# Side-chain swaps in a minibinder for EbfC

The target is the nucleoid-associated protein EbfC from Borrelia recurrentis.

Target sequence: MAVNPLDFLKNMSNFKDNIDNIKKEISQIVVCGRAGSDVVVVEMNGEFVVKKILIKEDFFNDLDNEALEHMIKSAFNDAVFKVKEEIKSKTMGSIPFGI

Starting minibinder: SAEEILGRIDRIEELVAASDEEATQREKIRILIDVLRRLEGMSPLFRGQARQLRRQLEAMQANGVVPNFNAMPGFGEFLDFLKDDTRLADAANS

Folding the sequences together gives this model.
Amino acid sequence: MAVNPLDFLKNMSNFKDNIDNIKKEISQIVVCGRAGSDVVVVEMNGEFVVKKILIKEDFFNDLDNEALEHMIKSAFNDAVFKVKEEIKSKTMGSIPFGI
Amino acid sequence: SAEEILGRIDRIEELVAASDEEATQREKIRILIDVLRRLEGMSPLFRGQARQLRRQLEAMQANGVVPNFNAMPGFGEFLDFLKDDTRLADAANS
């Protein structure tokens, strides 16, 4: 076990680099949350910002407002879930062997 | 919680801004050990690295080694990165 401040500084620097790399990976996340067999698609990035909402034009005549609202909510929640899973995958998959 | 960890990191930053006296360096060690221990429980991604740093700080404390964090290159940036790790772990767990 090191009591040398230089060893601490080195390990501190490696830790900062690893955090920075994960931040870069998360900034590149883009997911699509979906509902109703792609009737509603919500595009969301790793910062949980909605970039696009797409609704199939063919379904406007066949949907009432309540059904559409439900699908938007479902697609949004699906997008949020997928971003969380991507963050979890990037953070959990980078755990080093041992210490 | 994430708010508790962030508050403790802010406290370390306040101590750095206020003084480089040995008593404040010992307080910085104490708080930083607590931060890293909490991150070990909250952030599985960096658990091993947080544990390694915590054990190094505990060894310094036990041996009377008191680093000057005010003169340590990159310490302020490291504290900012610990805030980022805290926020990532919070987002992944919420």
């Amino acid at each position: 076990m090191a009591v040398n401040p230089l060893d601490f500084l080195k390990n501190m620097s490696n830790f900062k680099d690893n955090i920075d790399n994960i931040k870069k990976e998360i900034s590149q996340i883009v997911v699509c949350g979906r509902a109703g067999s792609d009737v509603v698609v919500v595009e969301m990035n790793g910062e949980f910002v909605v970039k696009k909402i797409l609704i199939k034009e063919d379904f406007f005549n066949d949907l009432d407002n309540e059904a559409l609202e439900h699908m938007i909510k479902s697609a949004f929640n699906d997008a949020v879930f997928k971003v969380k899973e991507e963050i979890k995958s990037k953070t959990m998959g980078s755990i080093p062997f041992g210490i | 919680s994430a708010e508790e960890i962030l508050g403790r990191i802010d406290r370390i930053e306040e101590l750095v801004a206020a003084s480089d006296e040995e008593a404040t360096q010992r307080e910085k060690i104490r708080i930083l050990i607590d931060v890293l221990r909490r991150l070990e429980g909250m952030s599985p991604l960096f658990r091993g690295q947080a544990r390694q740093l915590r054990r190094q700080l505990e060894a310094m404390q036990a041996n009377g080694v008191v680093p000057n964090f005010n003169a340590m290159p990159g310490f302020g940036e490291f504290l900012d990165f610990l805030k980022d790790d805290t926020r990532l772990a919070d987002a992944a767990n919420s």

Every structure and binding effect described here is a computational prediction, not a measurement.

1. What does R51W/L57F do in the binder's third helix? It gives a predicted loss, so the start remains the running best. R51 has no steady target contact, while L57 rests against the target's F8. Both swaps introduce bulky rings, but the mutant cannot be placed reliably on the target, so its contacts cannot show which swap is responsible.

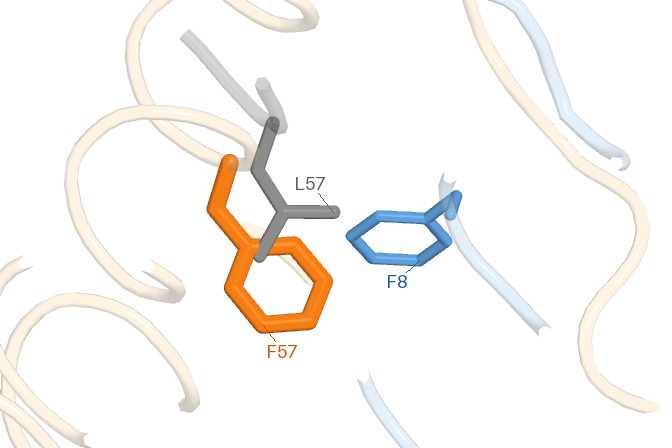
L57F beside the target's F8, with the old side chain in gray, the new one in orange and the target in blue. Throughout, dashed lines are the polar contacts of just the one model drawn; a bond that most other predictions lack is treated as absent in the text.

2. How does the loop swap L45S fare? Predicted binding is about the same, and the leucine stays. L45 lies against the target's I22 and T91, whereas serine makes a hydrogen bond to the backbone of T91. That polar contact may make up for the lost hydrophobic packing.

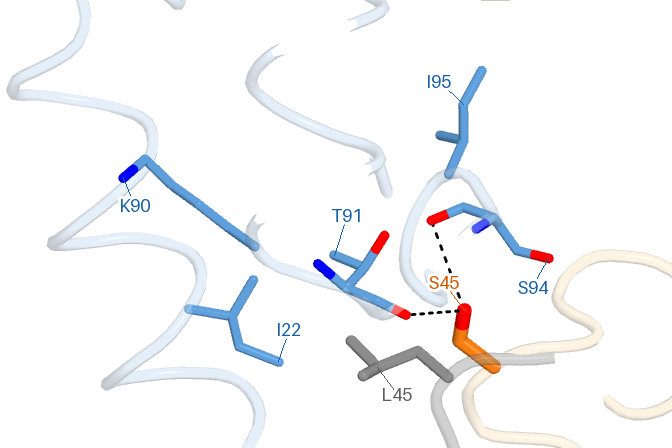
L45S with the target's I22, K90, T91, S94 and I95.

3. What about Q52R/E77D, in helices 3 and 4? The pair is expected to make little difference and is set aside. Arginine settles against the target's N11, which glutamine only grazes, while the shorter aspartate gives up E77's faint contact with the target's K16. Both changes appear peripheral to the interface.

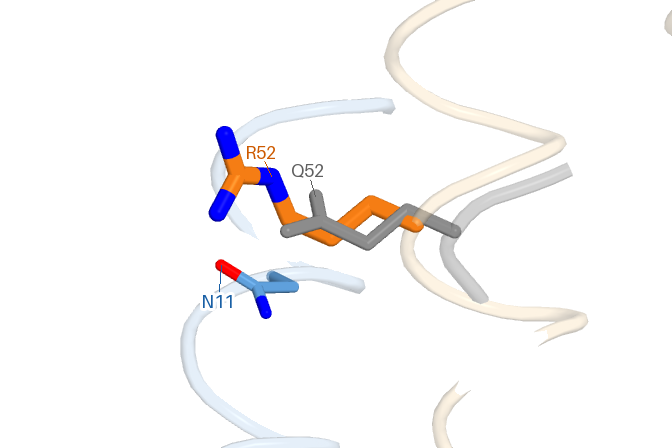
Q52R next to the target's N11.

4. Does Q56V/G74E, in helix 3 and the following loop, change anything? The prediction stays roughly level, and neither swap is kept. Valine touches the target's F8 and N11 but cannot make Q56's hydrogen bond to N11, which the binder's Q52 now supplies. E74 reaches the target's L9. Other contacts come and go, including the loss of the salt bridge from binder D84 to target K23, so the changes may cancel.

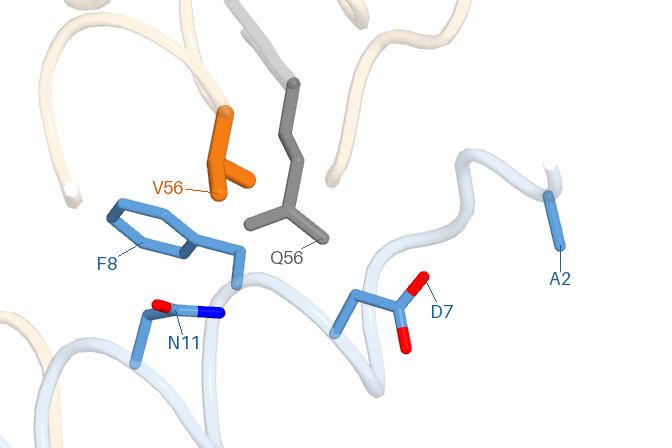
Q56V among the target's A2, D7, F8 and N11.

5. What comes of T24A/Q56E, in helices 2 and 3? There is no clear predicted change, so the running best stands. Position 24 has no lasting target contact with either side chain. Glutamate at 56 trades the target's F8 for A2 but keeps the hydrogen bond to N11, plausibly because it has glutamine's reach and can also accept hydrogen bonds.

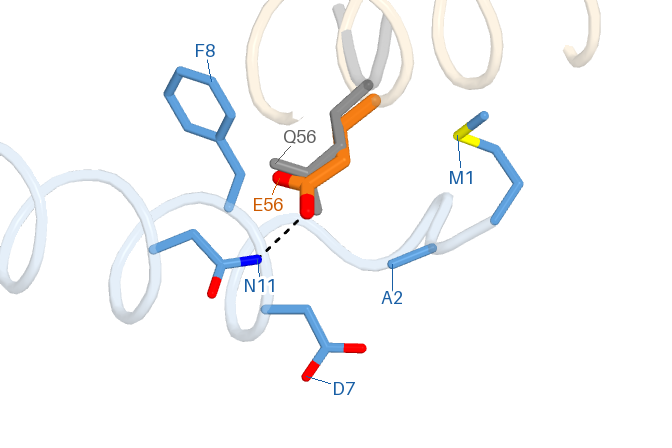
Q56E with the target's M1, A2, D7, F8 and N11.

6. How does the binder take L57M/F78L, in helices 3 and 4? This mutant is expected to hurt binding and is dropped. In the running best, L57 meets the target's F8, and F78 covers the target's M12 and F15. Both replacements are still hydrophobic but differ in shape. No trustworthy complex emerges, leaving the cause unresolved.

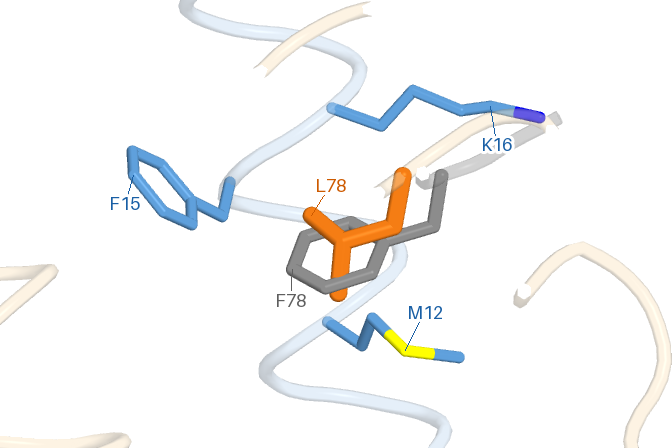
F78L alongside the target's M12, F15 and K16.

7. What happens with R55W in helix 3? Modelled binding hardly moves, and arginine is retained. Both side chains lean on the target's M1. A chain end is often mobile, which may be why offering it a large aromatic surface earns nothing.

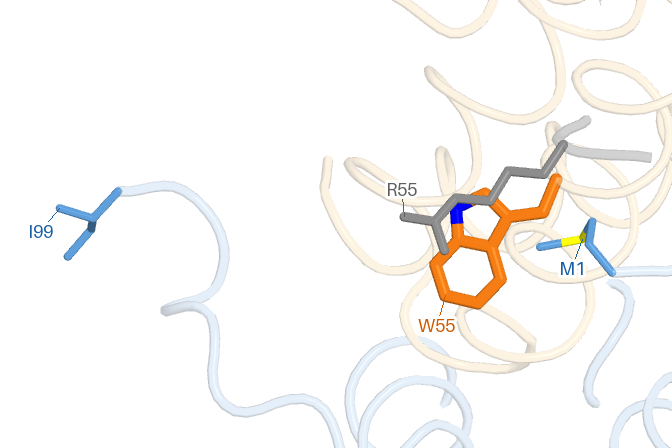
R55W with the target's M1 and I99.

8. Does G74I, in the loop before helix 4, matter? It is predicted to be about neutral and is not carried forward. Glycine only brushes the target's M12, while isoleucine reaches S13. The binder's A92 also picks up the target's K88, but the binder's M72 loses the target's F8 and M12, perhaps offsetting the additions.

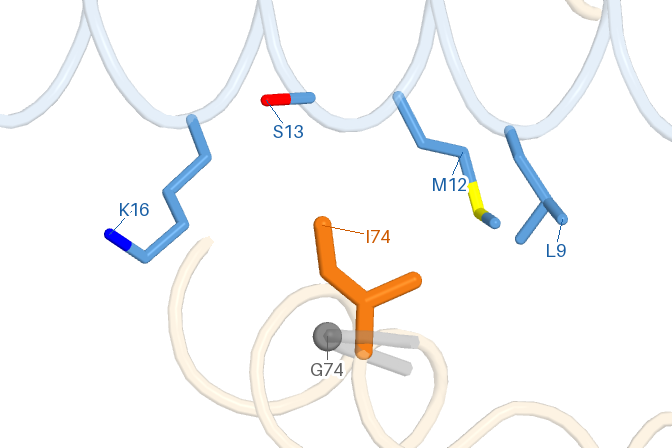
G74I near the target's L9, M12, S13 and K16.

9. What is the effect of L88I in helix 4? It brings a large predicted gain and becomes the running best. Both side chains sit against the target's I26, and the binder's F81 now also meets the target's K23. Isoleucine branches closer to the backbone and may seat the helix more snugly, but the contacts do not explain so large an effect.

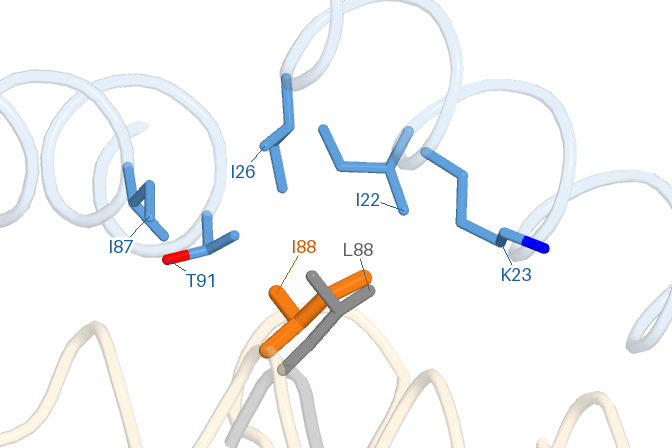
L88I with the target's I22, K23, I26, I87 and T91.

10. With I88 in place, how does L82Q/S94A do? The result is a large predicted loss, and the mutant is discarded. L82, in helix 4, presses on the target's F15, whereas glutamine only skims I19. The binder shifts, and its A50 also loses F15. Binder position 94, at the chain's end, has no steady contact in either form, so the likelier cause is a polar amide at a hydrophobic site, although that swap is not tested alone.

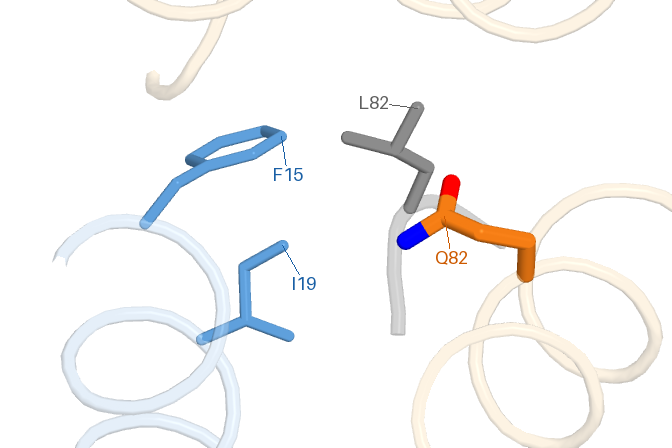
L82Q beside the target's F15 and I19.

11. What does A50L/F81A do across helices 3 and 4? It is expected to help, and both swaps join the running best. Leucine at 50 keeps the contact with the target's F15 while offering more hydrophobic surface. Alanine at 81 retains the target's K16 and I19, gives up D20 and K23, and adds F15, which the binder's D85 now reaches too. Moving bulk from one helix to the other may improve the fit around F15, but neither swap can be credited separately.

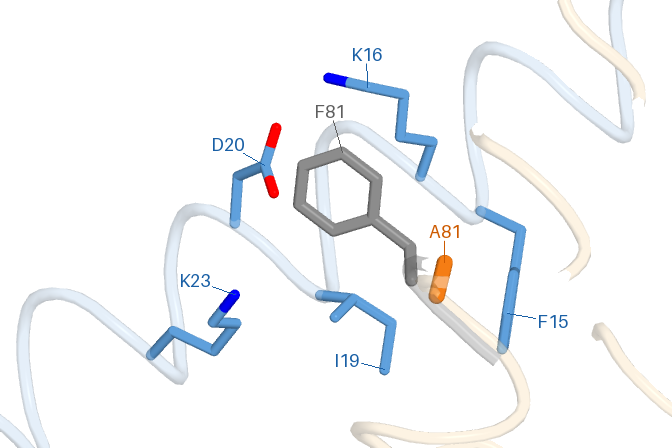
F81A with the target's F15, K16, I19, D20 and K23.

12. And F75L, in helix 4? Predicted binding is essentially unchanged, so phenylalanine stays. Either side chain makes only glancing contact with the target's M12, suggesting that the interface has little use for a ring here. The binder's Q49 loses the target's F97 at no apparent cost.

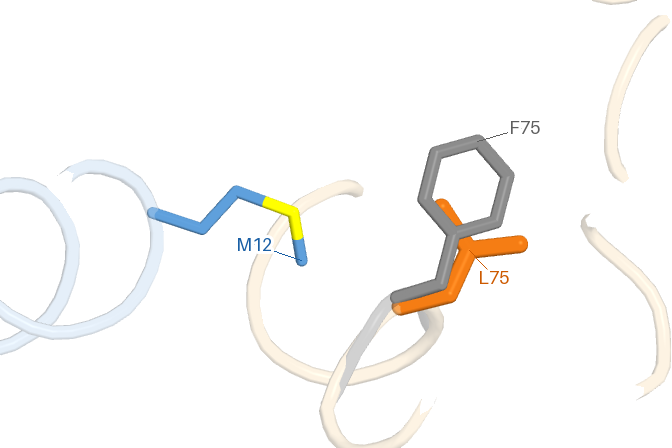
F75L near the target's M12.

13. What follows from E77Q/F78L, neighbors in helix 4? The pair is expected neither to help nor to hurt, and is left out. Glutamine still lies against the target's K16, so the charge at 77 seems dispensable, and leucine preserves F78's contacts with the target's M12 and F15. This tolerance casts suspicion on L57M in mutant 6, though the surrounding design has since changed.

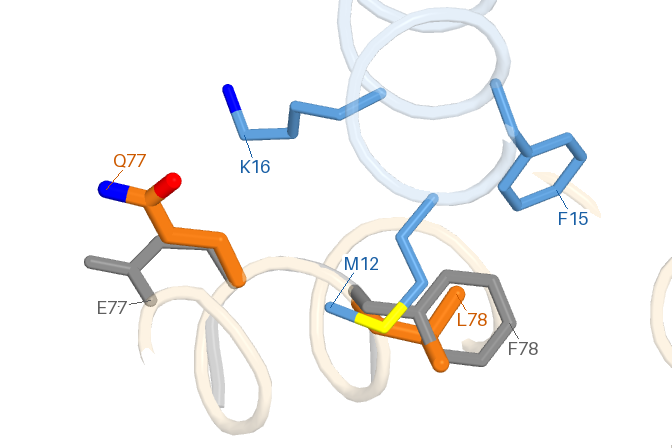
E77Q/F78L with the target's M12, F15 and K16.

14. Where does G48S, in helix 3, leave the design? It comes out about even in the prediction and is not adopted. Glycine lightly touches the target's F97, G98 and I99, while serine holds no steady contact. The binder's L45 and Q49 also let go of the target's P96 and F97, respectively, suggesting that this tail contributes little.

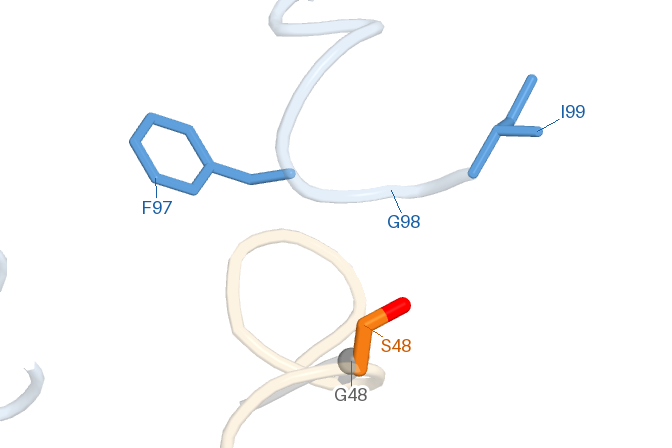
G48S beside the target's F97, G98 and I99.

15. How does F46Y/D85L, in a loop and helix 4, compare? No real change in binding is predicted, and the running best holds. F46 touches the target's F15, N18, I19, I22 and F97, but the more polar tyrosine keeps only I19. Leucine at 85 meets the target's F15 and I19, as aspartate does. Its better hydrophobic match could be masking a cost at 46, but the pair cannot establish that.

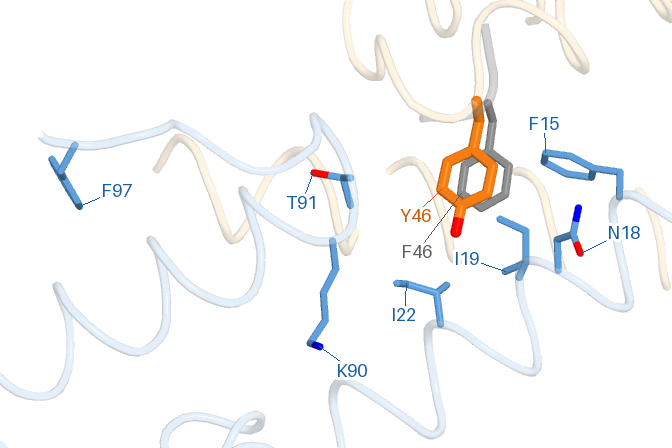
F46Y with target residues including F15, N18, I19, I22 and F97.

16. What about L45F/Q56E, in a loop and helix 3? A predicted loss rules this mutant out. Phenylalanine keeps the target's I22 and T91 but exchanges P96 and F97 for K90. Glutamate retains both the packing against the target's F8 and the hydrogen bond to N11. Since Q56E is tolerated in mutant 5, the larger ring at 45 is the likelier problem, though it is not isolated.

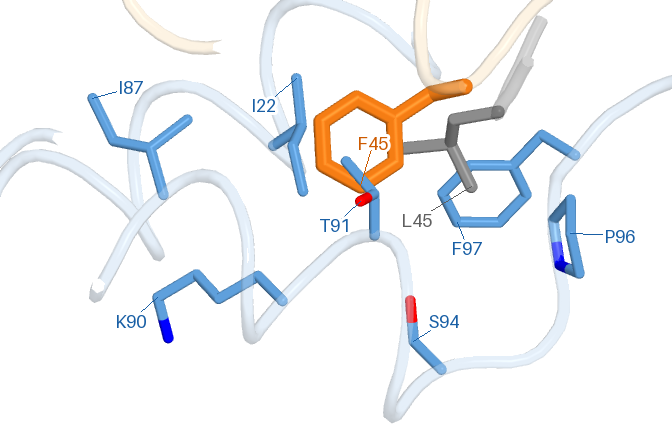
L45F with target residues including I22, K90, T91, P96 and F97.

17. What does A91I do near the end of helix 4? It yields a predicted gain and enters the running best. Alanine scarcely reaches the target's K84 and I87, whereas isoleucine rests against the target's F48 and I87. The larger branched side chain probably covers a hydrophobic patch that a methyl group leaves open, outweighing the lost contact between binder L45 and target P96.

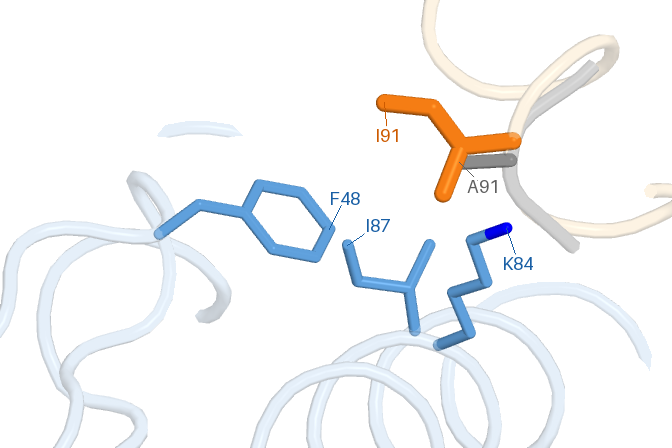
A91I with the target's F48, K84 and I87.

The best design overall carries A50L/F81A/L88I/A91I. It shows a large predicted gain over the start, and its interface is modelled with confidence.

Final sequence: SAEEILGRIDRIEELVAASDEEATQREKIRILIDVLRRLEGMSPLFRGQLRQLRRQLEAMQANGVVPNFNAMPGFGEFLDALKDDTRIADIANS

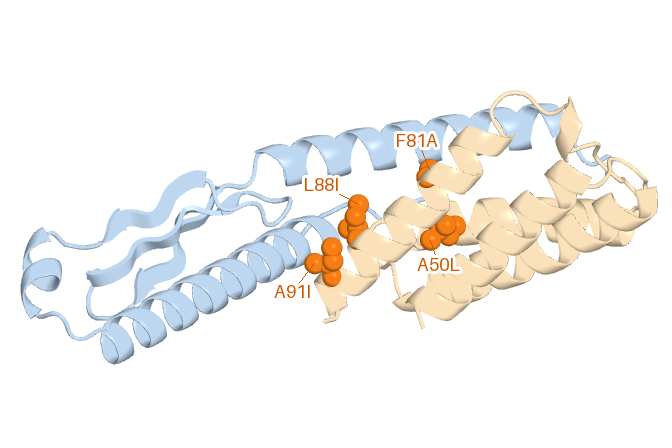
The whole final complex, with the target in pale blue, the binder in pale orange and the A50L/F81A/L88I/A91I side chains as orange spheres.

The predictions favor a mostly hydrophobic binder face along the target's F8, M12, F15, I19 and I22. The target's F15 is central, surrounded by the binder's F46, Q49, L50, L53, F78, A81, L82 and D85, while the binder's L53, L57, M60 and M72 cover the target's F8. Around F15, the favored arrangement keeps leucine at 82 and pairs leucine at 50 with a small residue at 81. Farther along helix 4, the best-supported choices are isoleucine at 88, against the target's I26, and at 91, against the target's F48 and I87.

Polar contacts border this face: the binder's Q49, Q56, D84 and S94 pair with the target's N18, N11, K23 and K84, respectively. Position 56 tolerates other side chains, and contacts with the target's chain ends seem to offer little. The predictions argue against a polar residue at 82, a bulky ring at 45 and replacing L57, although each of these warnings is inferred from mutants that also carry a second swap.